# Fitting an antibody to a greasy patch with a charged rim

The site on this MoaD/ThiS family protein from Hellea mixes two kinds of chemistry. Hydrophobic side chains from helices and loops lie close to acidic and basic ones, so a binder has to cover the nonpolar surface while accommodating charges of both signs. All structures and binding effects described here were predicted by models, and none should be taken as an experimental result.

Target sequence: MITILFFGNLGDIFPTMEISLPPSVITIEDLTLWLSENMFISEKTLLKKGNRISINKNIITGNVSLKDGDEIAFMSPLSGG

Starting antibody Fv: VH: QVQLKQSGAELVRPGASVKLSCKASGYTFTDYYTNWLKKRPGQGLEWIARIRPDSGRTYYNENFKDKATLTAEKSSSNVYMQLSSLTSEDSAVYFCARAMEIENIIIDGLLGVWGTGTTVTVSS VL: DIVMTQSQKFMSTSGGDRVSITCKTSQNVVNYLAWFQQKPGQSPKLLIYSASNRHTGVSDRFTGSGSGTEFIFTISYAQSEDLADYFCHQYFQAPLTFGAGTKLELK

Computed backbone of the complex, before any changes:
């Protein structure tokens, strides 16, 4: 099981989900494509400039590997004040 | 204004193929998946497949992978769906649809923009 | 595939009454559930998304509720322009699936 969280504007649209880590998903990039294909969460929206990704509360850069039990958060910048 | 204009009605014979078109206007064509759906009388809509024109990336409903083929022509903002080996079960209204954008977030599965539909009639 | 079940194929109204339509799903779809209106010869029109959010310009007579596997769509004061087919749509996971619809008719 992995947990997927959404914050900022993304959190207003997409609720937290738990999924079994698919065998085809090894990295964060694999996850974004899988979410687009299977869960209709646009890879373009998740990877929009200014968005950040964390794994287990650590901000990541690059294509990091995933493991069972990981908590992945997609964070858009907050709008307004 | 955001529009999807679909080609006209088709009357075809069993075993033939037909190619339906969906012309997009009023938005950035390459930013959105275009979906195709089938509606038969007395039945719910069936999702066939979707394509994103910038990459050509497609996803098909397993039930339609041997029936339908999607292509996109970026220069004309057209998506096409070819239906092959037509039978009476393929007689339906076919819709193209685009994802909804809510607060600048595209929700790929939420089909908020629809074409007017193309009726395909397969007759002997 | 996630099966979407609308047990009522037809509903009748005499106007001004409250109409409620249920959509049950074979798997948990969280709140990834939309409601559409379709009138004869027209394209579907989105009314409700995320189970309970009205799409822009949709009358507040239309409401949605529920989560998980059971969802309810309600018209608080049915009017003649509400005579249509109403169907639910899940967009949680592929393939997209739809309810067979409930046709609202004049009594």
């Amino acid at each position: 099981m992995i947990t997927i969280l959404f914050f900022g504007n993304l959190g207003d649209i997409f609720p937290t989900m738990e999924i079994s880590l698919p065998p085809s998903v090894i990295t964060i990039e694999d996850l974004t494509l899988w979410l687009s294909e299977n869960m209709f969460i646009s890879e373009k929206t998740l990877l929009k400039k200014g968005n950040r990704i964390s794994i287990n509360k650590n901000i990541i850069t690059g294509n990091v590997s995933l493991k069972d039990g990981d908590e992945i958060a997609f964070m858009s910048p907050l709008s307004g004040g | 204004q955001v529009q999807l204009k679909q080609s006209g009605a088709e009357l075809v014979r069993p075993g033939a193929s037909v190619k339906l078109s969906c012309k997009a206007s009023g938005y950035t064509f390459t930013d959105y998946y275009t979906n195709w759906l089938k509606k038969r009388p007395g039945q719910g809509l069936e999702w066939i497949a979707r394509i994103r024109p910038d990459s050509g990336r497609t996803y098909y409903n397993e039930n339609f992978k041997d029936k339908a083929t999607l292509t996109a022509e970026k220069s004309s903002s057209n998506v096409y769906m070819q239906l092959s080996s037509l039978t009476s079960e393929d007689s339906a209204v076919y819709f193209c649809a685009r994802a909804m954008e809510i607060e600048n977030i595209i929700i790929d599965g939420l089909l908020g923009v629809w074409g007017t539909g193309t009726t395909v009639t397969v007759s002997s | 595939d996630i099966v979407m079940t609308q047990s009522q194929k037809f509903m009748s109204t005499s106007g001004g009454d409250r109409v409620s339509i249920t959509c049950k799903t074979s798997q948990n779809v969280v709140n990834y559930l939309a409601w559409f209106q379709q009138k004869p010869g027209q394209s579907p029109k989105l009314l409700i998304y995320s189970a309970s959010n009205r799409h822009t310009g949709v009358s507040d007579r239309f409401t949605g509720s529920g989560s998980g596997t059971e969802f309810i769509f309600t018209i608080s004061y049915a009017q003649s322009e509400d005579l249509a087919d109403y169907f639910c749509h899940q967009y949680f996971q592929a393939p997209l699936t739809f309810g067979a619809g409930t046709k609202l008719e004049l009594k």

Binder residues are marked HC (heavy chain) or LC (light chain), and unmarked residues belong to the target. Numbering runs sequentially along each chain and follows no antibody scheme.

In the starting model, CDR-H3 placed HC Ile105 against Asn9, Leu10, Ile13, Phe14 and Thr45. CDR-L1 covered Pro15, CDR-L3 met Asn38, Met39 and Phe40, and CDR-H1 and CDR-H2 formed salt bridges with Lys44 and Glu43. Each round was compared with the parent sequence, meaning the best design up to that point.

## The charged rim and CDR-L3

Round 1 combined HC E103R with LC Q93M. HC Glu103 in CDR-H3 had sat near the like-charged Asp12, while LC Gln93 only grazed Asn38, Met39 and Phe40. Predicted binding improved, and the pair entered the parent sequence. HC Arg103 hydrogen-bonded to the Asp12 backbone and LC Met93 packed against Met39, although HC Ile106 lost a backbone hydrogen bond to Thr45. Relieved repulsion and better nonpolar contact could both have contributed.

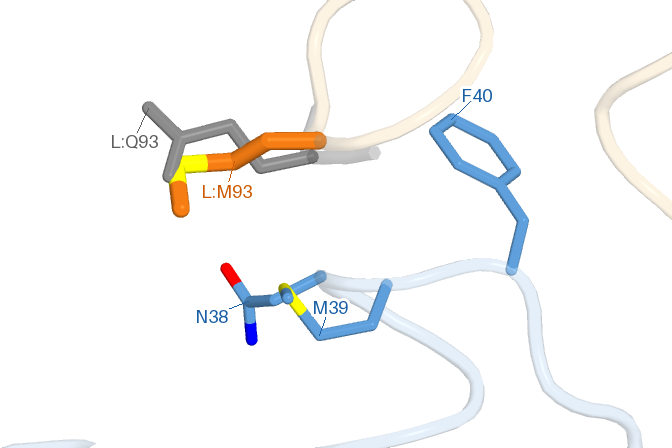
LC Q93M is shown beside Asn38, Met39 and Phe40, with the old side chain in gray, the new one in orange and target residues in blue. Throughout, dashed lines are the polar contacts of just the one model drawn; a bond that most other predictions lack is treated as absent in the text.

Round 2 tried HC Y32F/R52F and LC A94S. HC Tyr32 had no lasting contact, HC Arg52 lay against the similarly charged Lys44, and LC Ala94 touched Asn38 and Phe40, with a backbone hydrogen bond to Asn38. Predicted binding was essentially unchanged, so the parent stayed. HC Phe32 remained out of contact, HC Phe52 only brushed Lys44, and LC Ser94 kept alanine's contacts. Neither removing the repulsion nor new hydrogen bonds from HC Asp108 to Ser42 brought a net gain.

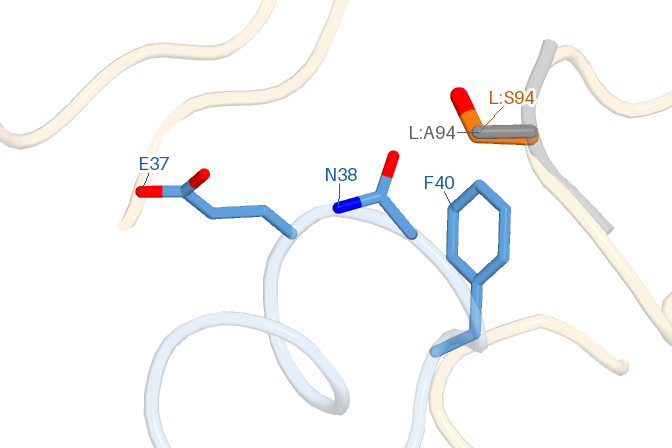
LC A94S is shown with Glu37, Asn38 and Phe40.

Round 3 made the single swap LC Y91R, at a CDR-L3 tyrosine that lightly touched Met39 and Phe40. The calculation disfavored it, and it was dropped. The arginine also reached toward Ile13 and Phe14 but packed firmly on nothing. A charge among nonpolar residues probably paid for lost water without finding a partner.

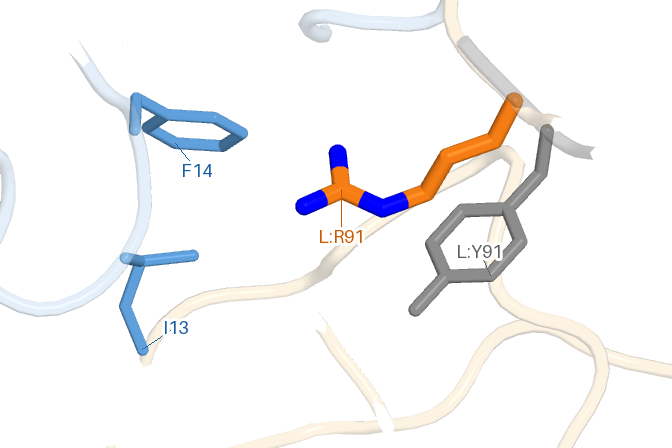
LC Y91R is shown near Ile13 and Phe14.

## CDR-H3 and the loops around it

In round 4, HC I107V shortened a side chain that rested on Ile13. The variant performed about as well as the parent in silico and was not adopted. Valine made only faint contact with Ile13 and Phe14, suggesting that the extra methyl group of isoleucine contributed little.

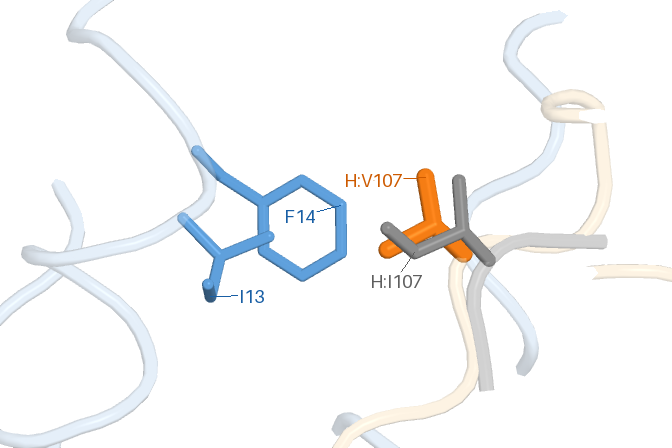
HC I107V is shown beside Ile13 and Phe14.

Round 5 rearranged charges through HC D31K/R50D/Y59R. HC Asp31 had formed a salt bridge with Lys44, HC Arg50 had hydrogen-bonded to the Ser36 backbone and packed on Phe40, and HC Tyr59 had rested on Glu37. The set was predicted to weaken binding and was discarded. HC Lys31 had no stable contact and HC Asp50 scarcely met Phe40, while HC Arg59 took over the Ser36 and Phe40 contacts. That replacement, even with a new salt bridge from HC Arg57 to Glu37, apparently did not cover the losses.

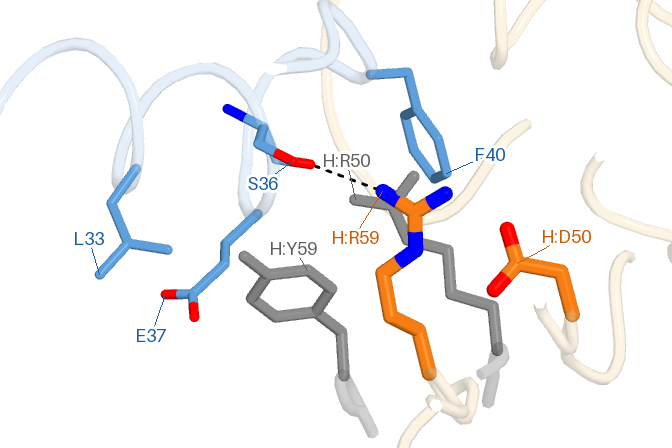
HC Y59R/R50D is shown with Leu33, Ser36, Glu37 and Phe40.

Round 6 joined HC Y33W/I102V to LC A94S. HC Tyr33 had skimmed Ser36, HC Ile102 had skimmed Ile13, and LC Ala94 lay against Asn38 and Phe40. This variant outperformed the parent in silico and replaced it. HC Val102 now packed on Ile13, whereas HC Trp33 and LC Ser94 kept their predecessors' contacts. The smaller side chain may have seated better, though no swap was tested alone.

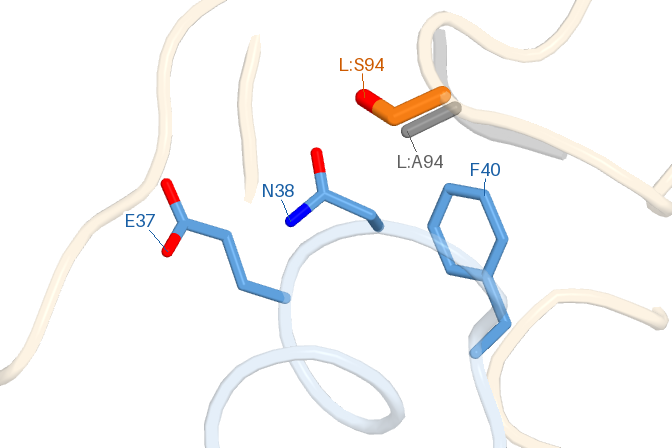
LC A94S is shown next to Glu37, Asn38 and Phe40.

Round 7 altered CDR-H3 with HC R103K/I105F/I107V. In the parent, HC Arg103 formed a salt bridge with Asp12, HC Ile105 packed on Asn9, Leu10, Ile13 and Phe14, and HC Ile107 leaned on Ile13. Predicted binding was reduced, and the parent stood. HC Lys103 preserved the salt bridge and HC Val107 shifted to Phe14. HC Phe105 lost Phe14 and reached Thr45 and Lys48, so the ring may have fitted less well than isoleucine.

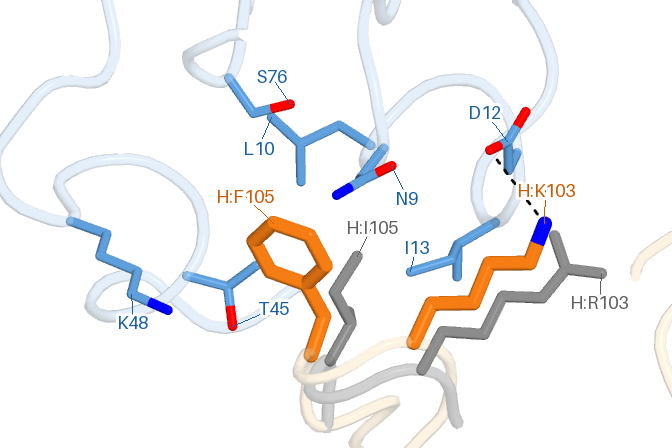
HC I105F/R103K is shown with Asn9, Leu10, Asp12, Ile13, Thr45 and Lys48.

Round 8 applied HC I107V alone to the current parent, again trimming the side chain against Ile13. The calculation showed no clear preference, and isoleucine stayed. Valine loosely touched Ile13, Phe14 and Phe40. Its neutrality here points toward the other two swaps as the cause of the round 7 loss.

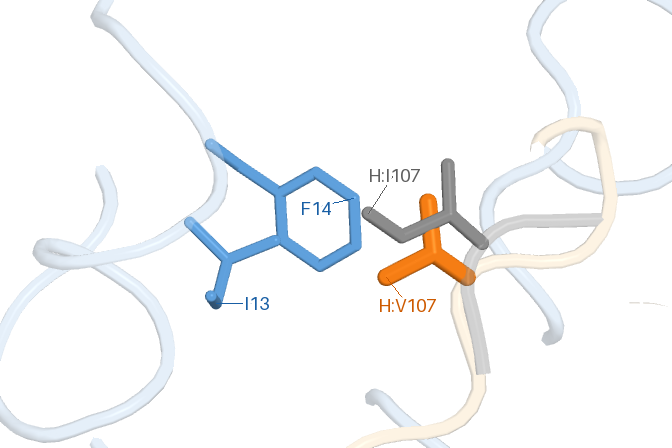
HC I107V is shown against Ile13 and Phe14.

Round 9 introduced HC R50N/D54M/I107S. The original residues had engaged Ser36 and Phe40, formed a salt bridge with Lys44, and packed on Ile13, respectively. The combination was strongly disfavored by the calculation and was set aside. No reliable pose emerged, so the new contacts are unknown. Giving up polar and hydrophobic anchors together may have been too costly.

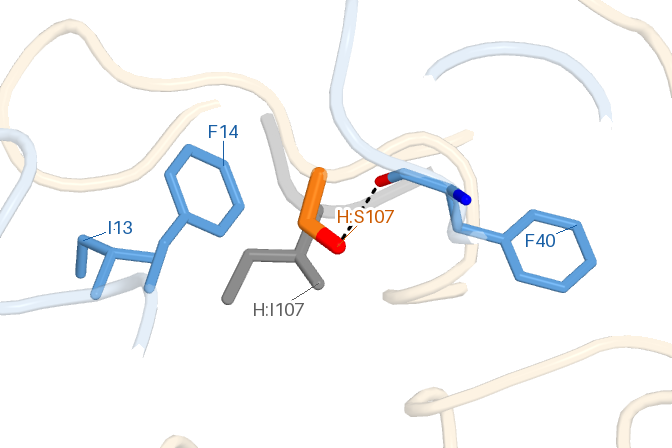
HC I107S is shown with Ile13, Phe14 and Phe40.

Round 10 paired HC I105F/I107R, replacing the isoleucine that covered Asn9, Leu10, Ile13 and Phe14 and its neighbor on Ile13. The pair was expected to hurt binding badly and went no further. HC Phe105 touched Asn9, Ile13 and Thr45 but lost Leu10 and Phe14, while HC Arg107 lay on Ile13. Poorer fit and a charge on a hydrophobic surface are both plausible causes.

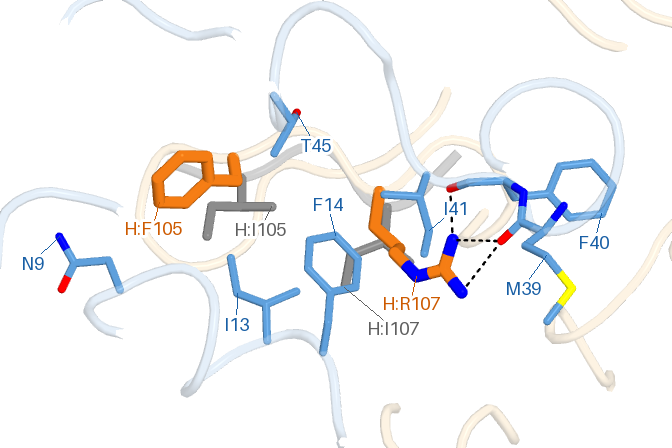
HC I105F/I107R is shown with Asn9, Ile13, Phe14, Met39, Phe40 and Thr45.

## The light chain face and CDR-H2

Round 11 tested HC R57L with LC Y91T/F92L. HC Arg57 had only fleeting contact with Leu33 and Glu43, LC Tyr91 grazed Met39 and Phe40, and LC Phe92 packed on Met39. Predicted binding fell sharply, so the swaps were dropped. HC Leu57 lost touch with the target, while both LC replacements retained similar contacts. These changes do not explain so large a loss, though the two aromatic rings may have supported CDR-L3.

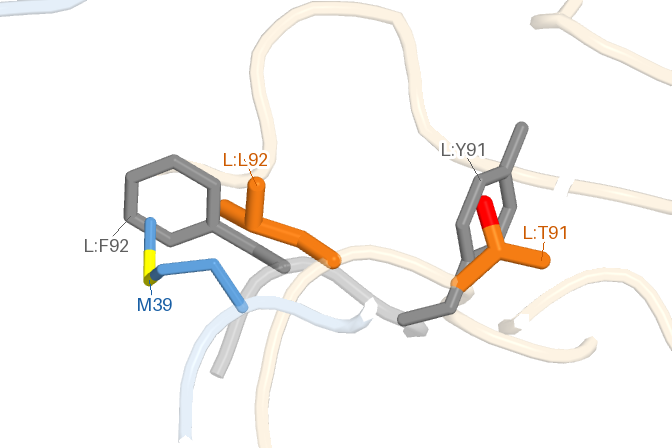
LC F92L/Y91T is shown beside Met39.

Round 12 brought together LC V30K/Y91R. LC Val30 in CDR-L1 had packed on Pro15, and LC Tyr91 lay at the edge of Met39 and Phe40. The variant underperformed severely in silico and was rejected. It gave no dependable pose. LC Y91R had already been disfavored alone, but the lysine's share could not be separated.

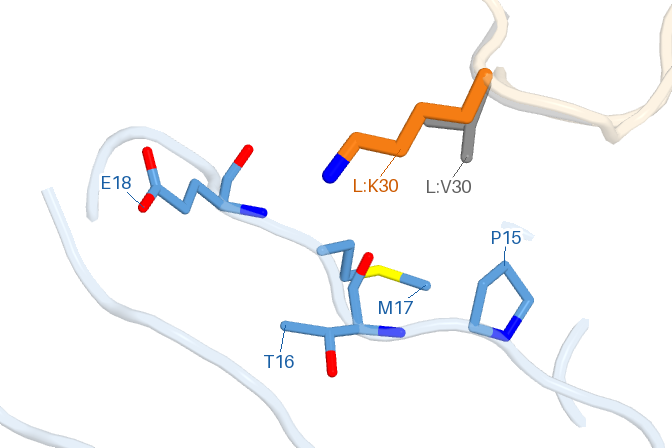
LC V30K, overlaid on the earlier design's pose, is shown with Pro15, Thr16, Met17 and Glu18.

Round 13 combined HC R52Y/S55D with LC V30K. HC Arg52 had sat near the positive Lys44, HC Ser55 had no persistent contact, and LC Val30 touched Pro15. The trio was predicted to strengthen binding and became the parent sequence. HC Tyr52 packed on Lys44, HC Asp55 made no steady contact, and LC Lys30 stayed on Pro15. Trading repulsion for packing may have helped, since phenylalanine in round 2 had removed the charge but made little contact. The lysine was evidently tolerable in this setting.

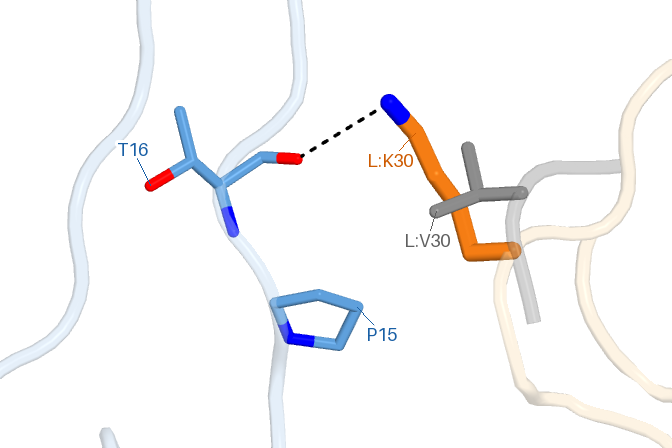
LC V30K is shown beside Pro15 and Thr16.

Round 14 put LC Y91R into this parent, replacing the tyrosine that brushed Met39 and Phe40. Predicted binding was reduced, and tyrosine was kept. Arginine again hovered near Ile13, Phe14, Met39 and Phe40, consistent with a poorly accommodated charge. Elsewhere, HC Asp55 gained a salt bridge to Lys44, but HC Arg57 approached that same lysine and HC Asp108 lost its backbone hydrogen bond to Phe40.

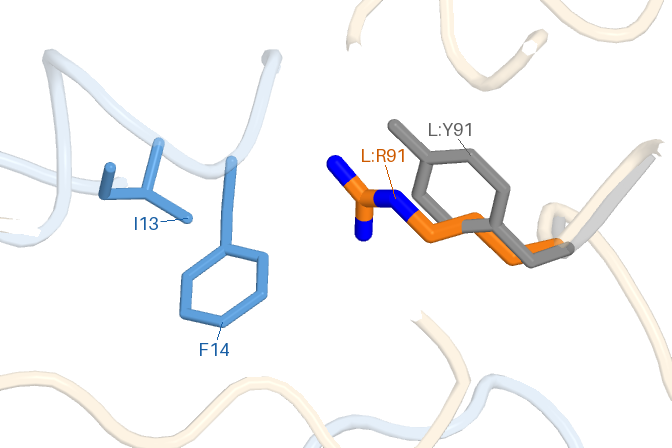
LC Y91R is shown with Ile13 and Phe14.

Round 15 tested LC Y32V, at a CDR-L1 tyrosine that packed on Phe14 and Pro15. The calculation favored the swap, and it was carried forward. Valine touched only Pro15, while HC Ile105 lost Ile13 and HC Asp108 lost its backbone hydrogen bond to Phe40. The contacts do not account for the gain, although the large ring may have crowded this spot.

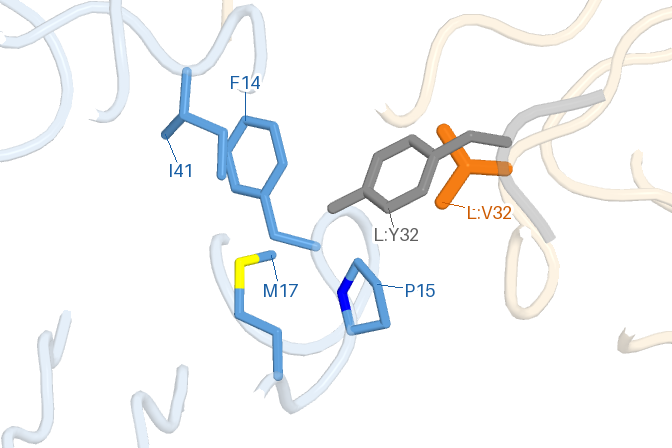
LC Y32V is shown with Phe14, Pro15, Met17 and Ile41.

Round 16 tried LC N31W/M93H. LC Asn31 had just reached Pro15, and LC Met93 packed on Met39. Predicted binding stayed about the same, and the parent was retained. LC Trp31 spread across Ile13, Phe14 and Pro15, LC His93 kept the Met39 contact, and HC Ile105 regained Ile13. Either the added contact was worth little or the swaps offset each other.

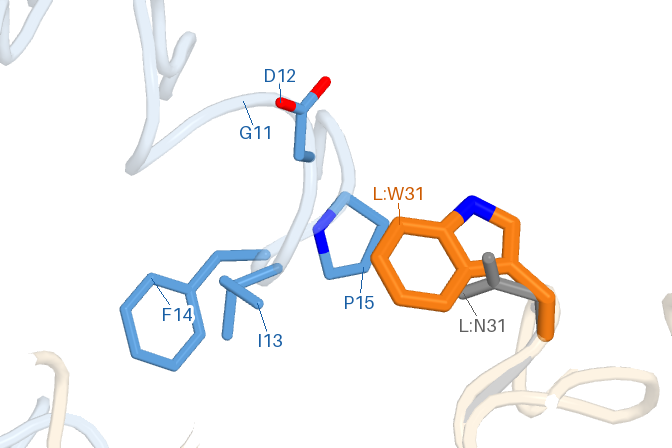
LC N31W is shown with Gly11, Asp12, Ile13, Phe14 and Pro15.

## The whole interface

The best design came from round 15 and carried HC Y33W/R52Y/S55D/I102V/E103R and LC V30K/Y32V/Q93M/A94S. It far outperformed the starting antibody in silico, and its interface was predicted with confidence.

Final sequence: VH: QVQLKQSGAELVRPGASVKLSCKASGYTFTDYWTNWLKKRPGQGLEWIARIYPDDGRTYYNENFKDKATLTAEKSSSNVYMQLSSLTSEDSAVYFCARAMEVRNIIIDGLLGVWGTGTTVTVSS VL: DIVMTQSQKFMSTSGGDRVSITCKTSQNVKNVLAWFQQKPGQSPKLLIYSASNRHTGVSDRFTGSGSGTEFIFTISYAQSEDLADYFCHQYFMSPLTFGAGTKLELK

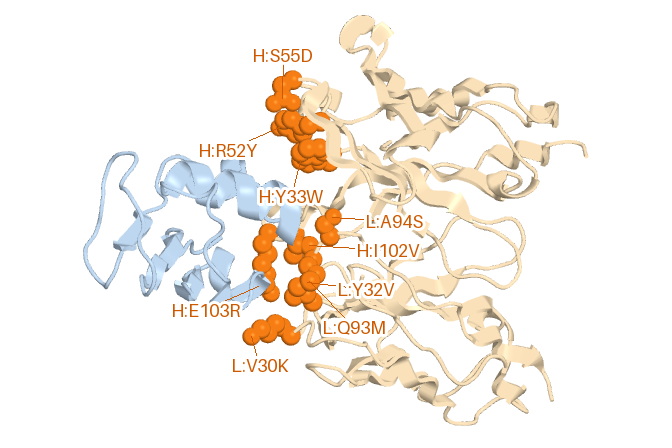
The final complex is shown with the target in pale blue, the binder in pale orange and side chains that differ from the start as orange spheres.

## What the target asks of a binder

The predictions favor compact aliphatic side chains on the Leu10, Ile13 and Phe14 patch: isoleucine at HC 105, valine at HC 102, and isoleucine or valine at HC 107. At Pro15 they prefer valine to tyrosine at LC 32 and tolerate lysine at LC 30. Met39 and Phe40 were covered by LC Phe92, Met93 and Leu96 and HC Asp108, with LC Ser94 holding a backbone hydrogen bond to Asn38.

Along the rim, the favored design kept HC Arg50 on the Ser36 and Glu37 backbone, HC Tyr59 on Glu37 and HC Arg57 paired with Glu43. It also avoided like charges, with tyrosine at HC 52 against Lys44 and arginine at HC 103, where glutamate had faced Asp12. Both of those swaps came in groups, so their individual value is uncertain.

The clearest thing to avoid is arginine at LC 91, which the calculation disfavored on its own in two backgrounds. Phenylalanine at HC 105, polar or charged residues at HC 107, replacement of HC Arg50 and loss of the CDR-L3 aromatics appeared only in disfavored combinations and deserve caution. Extra contacts alone did not reliably improve predicted binding.